# Substitutions in a minibinder against an Escherichia coli protein

The target was a protein from Escherichia coli, or possibly one domain of it.

Target sequence: MESLSERTSTGYQQIHDGIIHLVDSARTETVRSVNALMTATYWEIGRRIVEFEQGGEARAAYGAQLIKRLSKDLSLRYKRGFSAKNLRQMRLFYLFFQHVEFARQCLAN

Starting binder sequence: SEEREKRFRLPERILRLMFRDPDYTEEEVMEILNGIVDLLKELTPSKVERLSAMSDEELKAYVEAYIRERSQ

Predicted structure:
Amino acid sequence: MESLSERTSTGYQQIHDGIIHLVDSARTETVRSVNALMTATYWEIGRRIVEFEQGGEARAAYGAQLIKRLSKDLSLRYKRGFSAKNLRQMRLFYLFFQHVEFARQCLAN
Amino acid sequence: SEEREKRFRLPERILRLMFRDPDYTEEEVMEILNGIVDLLKELTPSKVERLSAMSDEELKAYVEAYIRERSQ
């Protein structure tokens, strides 16, 4: 119980910190096309959420709480765009487009 | 060529059409992406067939109307 909670909490911190770095980097690149950067960021956030949920039974059980916690933390850091509804949409967007490589191309530049 | 054909599947075609030309604000991009996801959630095989048969201009106009209607 405590071991699973600690692993889940550590895993949460990894996805949390990774998403913050991703968003900050995308916004630093705002001189470039907003379309490409925002679409890639939207997709990549969804990817990280889905892959966290698929990281084991404990993470899958945490999944509904993951989006809720991310929304709270990201909304405190950023003004808008990270409601729980929006995060669920990003998750679905990734699932619809998970075989599209546009996210890597946009961010690698 | 198989990768190219997969790129023109209905969901990817919609995404490409919506972002083909103009730069949008962050808010507009978010609205478009959310609207595309909402539309894709509603797709049935019959609706996929109907939308896939539309021209690019017809499909773009359909998606724009869809997004506008849902933003009310």

All structures and binding outcomes described here were computed, not measured.

Mutant 1. The L33->R variant was set against the starting sequence, and its predicted binding was far inferior. In the binder's second helix, L33 had rested against target residues T39, Y42 and F93. With arginine there, the binder could not be placed on the target with any confidence. A long, charged side chain was probably a poor match for this largely aromatic patch, where it would have to shed water with no opposite charge to compensate.

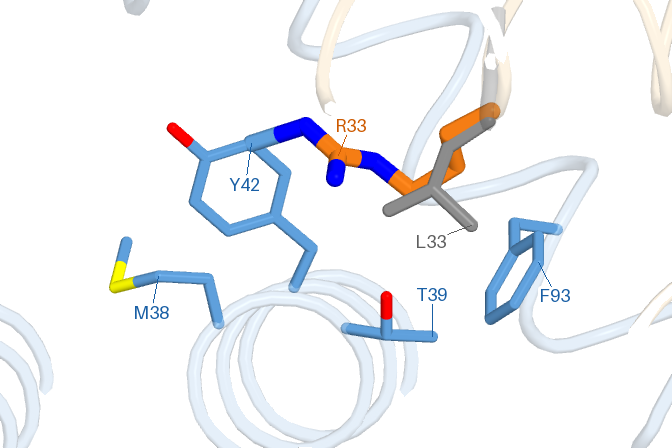
L33->R with target residues M38, T39, Y42 and F93, showing the old side chain in gray, the new one in orange and the target's residues in blue. Here and below, any dashes link polar atoms that lie close in one sampled model; the description keeps to bonds found in a majority of the models.

Mutant 2. For D23->A + T25->I, predicted affinity was compromised. Both positions lay in the loop between the binder's first and second helices. D23 had only grazed target N35, A23 only grazed target V31, and position 25 had no lasting contact in either form. These contacts did not explain the loss, and neither substitution could be blamed alone.

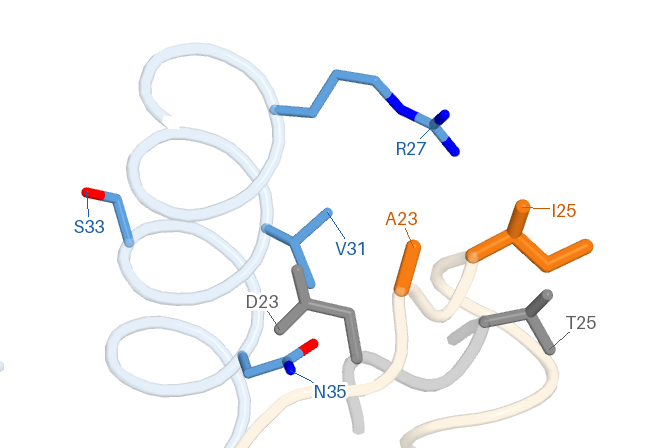
D23->A + T25->I with target residues R27, V31, S33 and N35.

Mutant 3. Introduced into the binder, F19->L + E27->D gave an improved predicted affinity. In the first helix, L19 still lay against target N35, as the phenylalanine had, and added a backbone hydrogen bond to it. Binder D21 also gained a backbone hydrogen bond to that asparagine. In the second helix, E27 had made no stable contact, whereas the shorter D27 formed a salt bridge with target R80. Either a better seating of the backbone or the new charge pair could have helped, but the substitutions were not tested separately. Both were carried forward, and this mutant became the parent sequence.

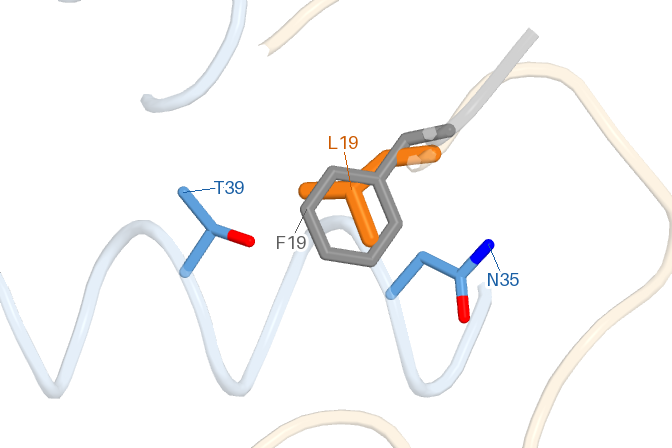
F19->L with target residues N35 and T39.

Mutant 4. Compared with the new parent sequence, the L33->A variant showed inferior predicted binding. Alanine kept the contact with target F93 but no longer reached T39 or Y42. Elsewhere, binder M30 lost its contact with target M90, and binder K41 with target L92. A methyl group probably left too much of the leucine's space empty, suggesting that this site needed bulk as well as nonpolar character.

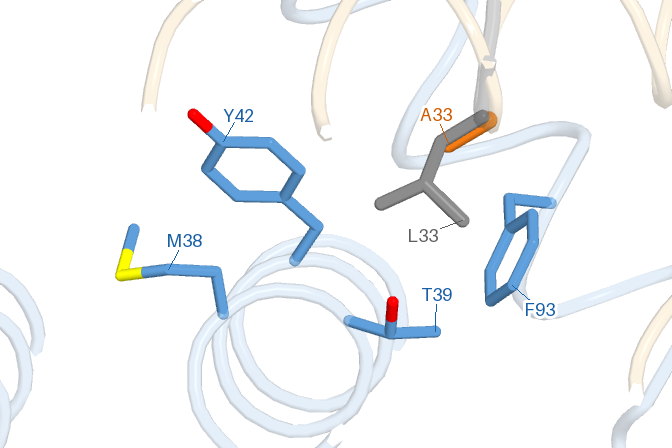
L33->A with target residues M38, T39, Y42 and F93.

Mutant 5. For P11->A + D23->Q, computed affinity was essentially unaltered. In the first helix, A11 took over the proline's contact with target F97. In the loop, where D23 had no stable partner, Q23 hydrogen-bonded to the backbone of target V31 and leaned on target S33. The backbone hydrogen bond to target N35 passed from binder D21 to P22, and binder E12 came away from target V100. The added contacts brought no net benefit, and the parent sequence was kept.

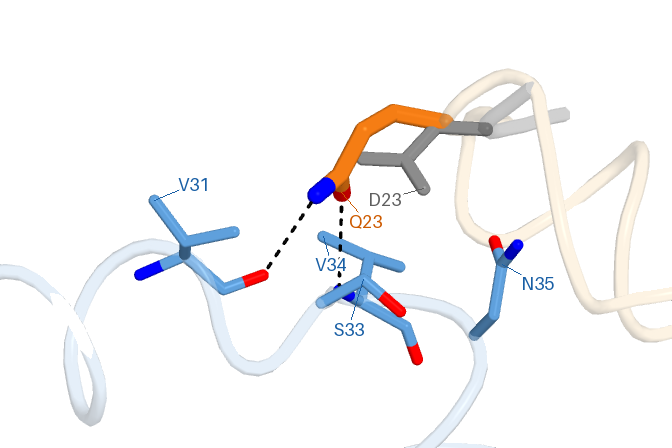
D23->Q with target residues V31, S33, V34 and N35.

Mutant 6. Introduced on its own, P11->A left the predicted affinity about where it had been. Alanine again sat against target F97, and binder E12 again lost target V100. Neither the proline ring nor that glutamate contact appeared essential. Read alongside mutant 5, the result also implied that the glutamine at binder position 23 had added little, despite its hydrogen bond.

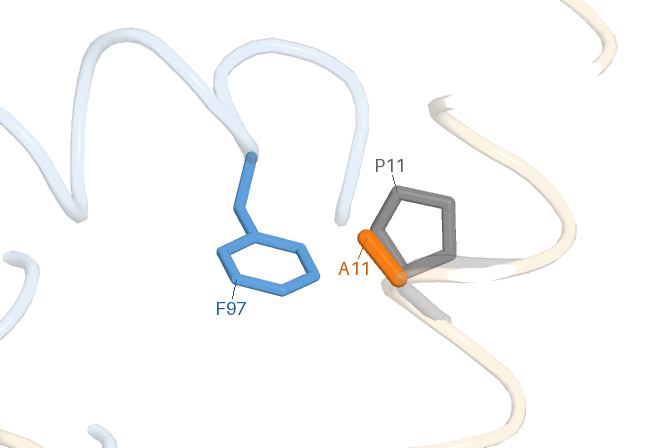
P11->A with target residue F97.

Mutant 7. The L40->A variant was set against the parent sequence, and its modelled binding was inferior. From the binder's second helix, L40 had spanned the adjacent target rings F96 and F97, while alanine reached only F96. Binder K41 also lost its contact with target L92. The smaller side chain presumably covered less of this hydrophobic surface.

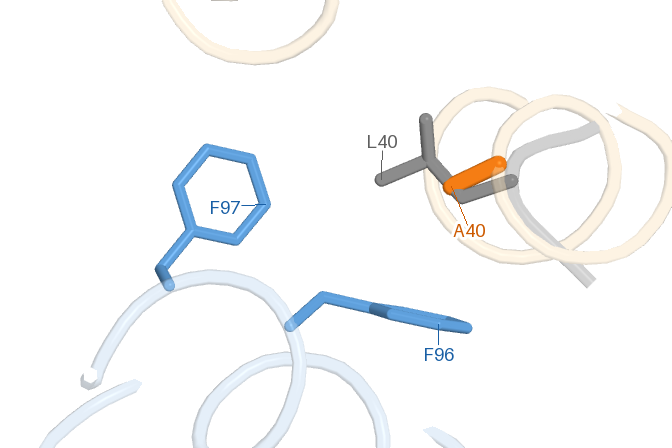
L40->A with target residues F96 and F97.

Mutant 8. Predicted affinity for L40->H was compromised. Like alanine, histidine met target F96 but not F97. Binder K41 again lost target L92, and binder E12 lost target V100. Restoring bulk was therefore not enough: the flat, polar imidazole probably fitted against the phenylalanines less well than a branched aliphatic chain.

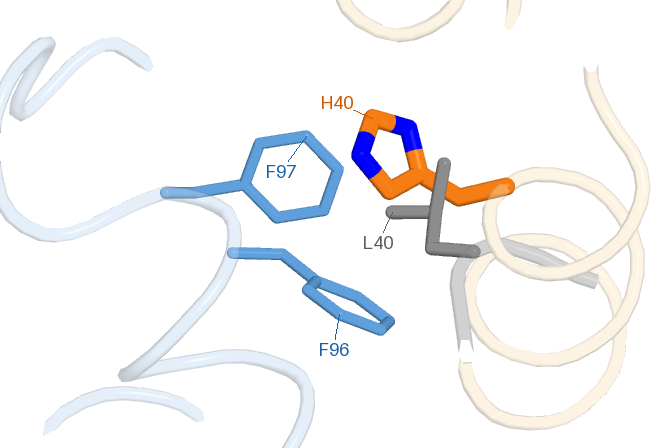
L40->H with target residues F96 and F97.

Mutant 9. Placed in the binder's loop, P22->F gave a predicted affinity that was roughly conserved. The proline had only brushed target N35. F22 made a backbone hydrogen bond to it, but binder D21 lost its own, so the bond had in effect moved along the loop. The new aromatic ring found nothing on the target to rest against, and the substitution was not retained.

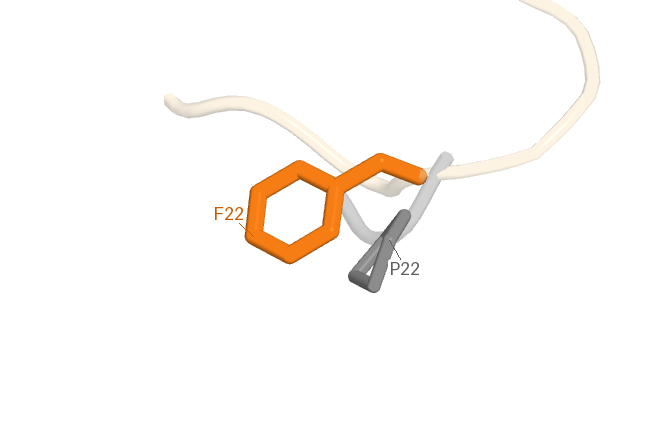
P22->F, with no target residue near enough to be drawn.

Mutant 10. Against the parent sequence, the L33->V variant was predicted to bind less well. Valine held on to target F93 but fell short of T39 and Y42. Binder N34 lost its hydrogen bond to target Y42, while binder V29 and E12 lost target M38 and V100, respectively. A new contact between binder M30 and target N86 did not make up the difference. Although hydrophobic, valine was a carbon shorter than leucine and apparently lacked the necessary reach.

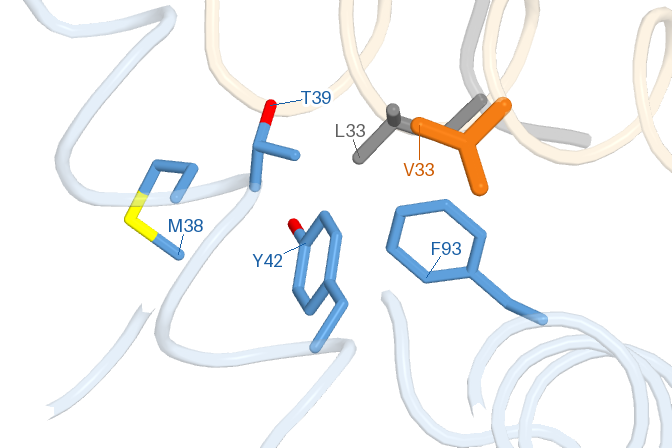
L33->V with target residues M38, T39, Y42 and F93.

Mutant 11. For P11->L, predicted affinity was severely compromised. Leucine lay against target F96 instead of F97, and binder F8 moved onto target F97 and V100. Binder E12 lost target V100, while binder K41 exchanged its contact with target L92 for a hydrogen bond to target Q89. Since alanine had been tolerated here, loss of the proline was an unlikely cause. More plausibly, the larger side chain did not fit the same space and forced this end of the interface into a poorer arrangement.

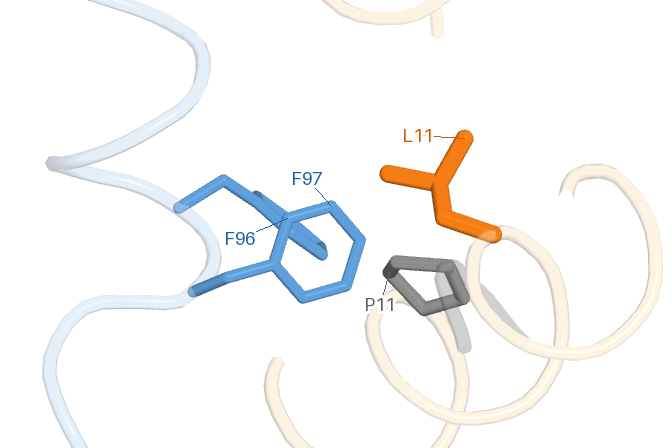
P11->L with target residues F96 and F97.

Mutant 12. Introduced together, D27->N + L33->T lowered the predicted affinity. The neutral N27 could not keep the salt bridge and made only glancing contact with target R80. T33 retained target F93 but lost T39 and Y42, and binder F8 picked up target H99. Threonine repeated the contact pattern of alanine and valine, so its short reach was a plausible cause, but its effect could not be separated from the loss of the charge.

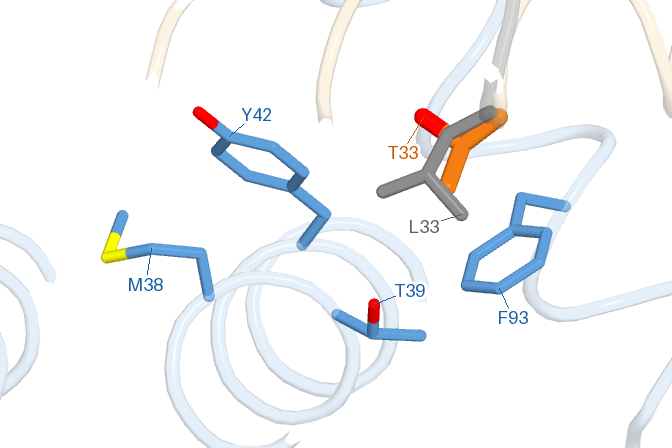
L33->T with target residues M38, T39, Y42 and F93.

Mutant 13. The E12->R + D23->T variant was compared with the parent sequence, and its predicted binding was nearly indistinguishable. In the first helix, E12 had lain against target V100 and F102, whereas arginine merely skimmed target F97. T23, like the aspartate, had no settled contact. Binder F8 and P22 gained contacts with target H99 and T28, respectively, and binder R20 made a backbone hydrogen bond to target R32. Meanwhile, binder M30 and K41 lost target M90 and L92. These shifts may have cancelled out, or may each have mattered little.

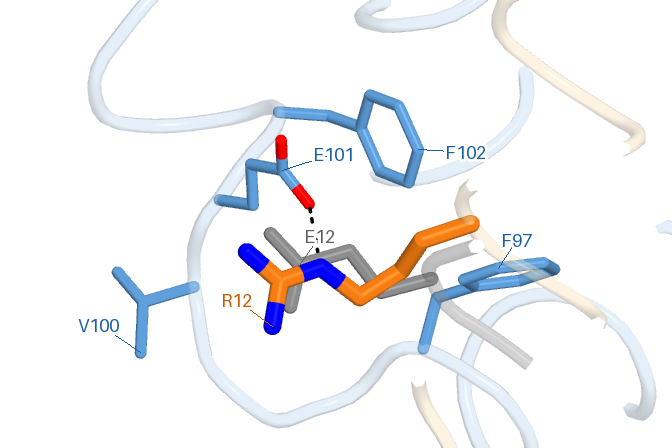
E12->R with target residues F97, V100, E101 and F102.

Mutant 14. Modelled affinity for Y24->K + L33->Q was compromised. In the loop, K24 rested on target N35, where the tyrosine had only brushed V34 and N35. Q33 reached target Y42 and F93 but not T39. Binder V29 shifted from target M38 to Y42, and binder M30 gained target N86. Binder N34 lost its hydrogen bond to target Y42, and binder K41 lost target L92. Glutamine's polar amide probably suited the aromatic patch poorly despite its length, although the lysine may also have contributed.

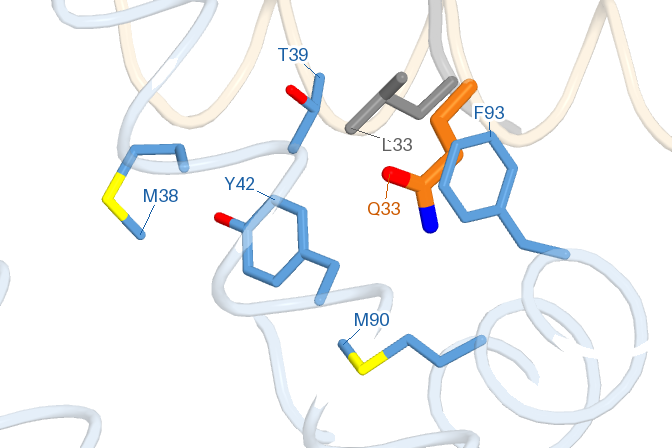
L33->Q with target residues M38, T39, Y42, M90 and F93.

Mutant 15. Introduced into the binder, D23->E gave an improved predicted affinity. Neither aspartate nor glutamate at this loop position made lasting contact with the target. The backbone hydrogen bond to target N35 moved from binder D21 to P22, but a similar exchange had occurred without benefit in mutants 5 and 9. The contacts therefore did not explain the gain. The substitution joined F19->L + E27->D in the parent sequence.

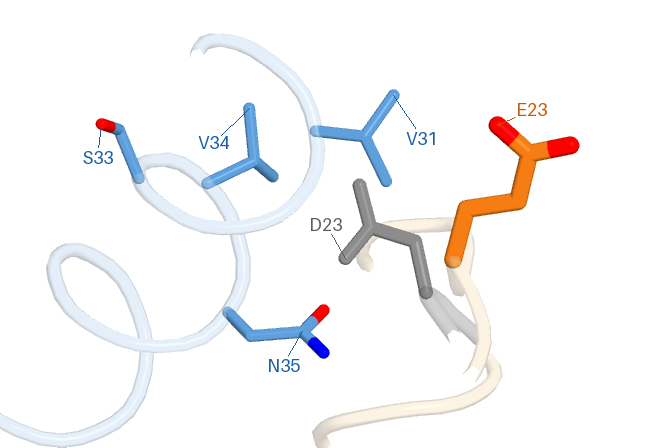
D23->E with target residues V31, S33, V34 and N35.

Mutant 16. Set against the updated parent sequence, the E12->K + P22->K variant showed much the same predicted binding. K12 gave up the glutamate's contact with target V100 and only grazed target F97. K22 kept the backbone hydrogen bond to target N35, consistent with an interaction that needed no particular side chain. Binder F8 gained target H99, and binder Y24 lost its contact with target N35. Neither substitution was carried forward.

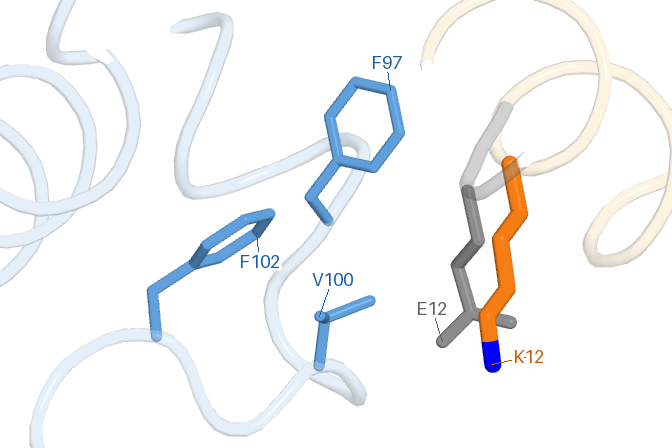
E12->K with target residues F97, V100 and F102.

Mutant 17. For F8->K + E12->K, predicted affinity was essentially unaltered. Binder position 8, in a loop, had no stable target contact as either phenylalanine or lysine. K12 again left target V100 and made only faint contact with target F97. Together with mutants 13 and 16, this suggested that the charge at binder position 12 mattered little, though it was never reversed alone.

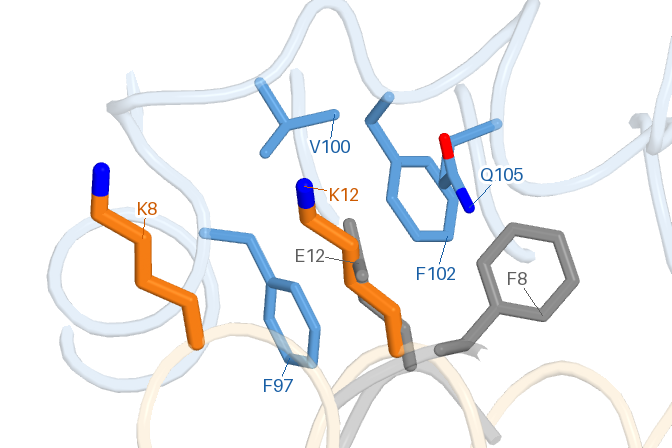
F8->K + E12->K with target residues F97, V100, F102 and Q105.

The best design was mutant 15, which carried F19->L + D23->E + E27->D relative to the start. It was predicted to bind better than the starting sequence, and its interface was modelled with confidence.

Final binder sequence: SEEREKRFRLPERILRLMLRDPEYTEDEVMEILNGIVDLLKELTPSKVERLSAMSDEELKAYVEAYIRERSQ

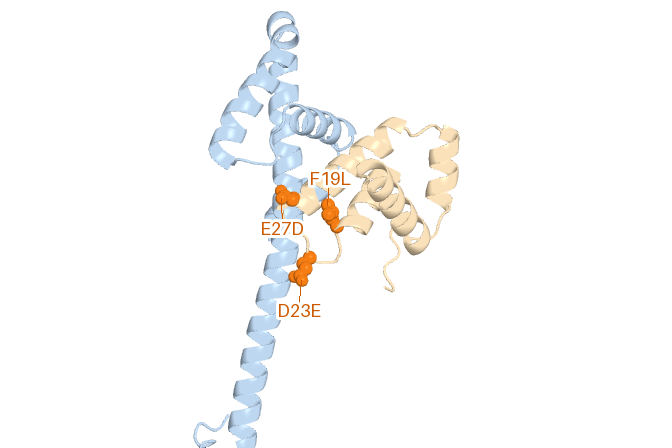
The whole final complex, with the target in pale blue, the binder in pale orange and the side chains that differ from the start as orange spheres.

Overall, the predictions favored a binder whose second helix laid aliphatic side chains across the target's aromatic surface. Leucine was the best residue tried at binder position 33, against target T39, Y42 and F93, and at binder position 40, against target F96 and F97. Binder L15, V29, M30 and V37 extended this nonpolar face. Beside it, binder N34 hydrogen-bonded to target Y42, N86 and Q89, and binder D38 to target Q89. These supporting positions were never varied, so their preferences remained untested.

Around that core, the predictions favored a compact proline or alanine at binder position 11 and backbone hydrogen bonds to target N35. They also favored leucine at binder position 19 together with aspartate at 27, although the salt bridge to target R80 was not among the final design's contacts. Glutamate was preferred at binder position 23 for no evident structural reason, while positions 8, 12 and 22 tolerated the replacements tried without gain. The changes to avoid, by these predictions, were shorter or more polar side chains at binder positions 33 and 40 and, above all, arginine at 33 or the added bulk of leucine at 11.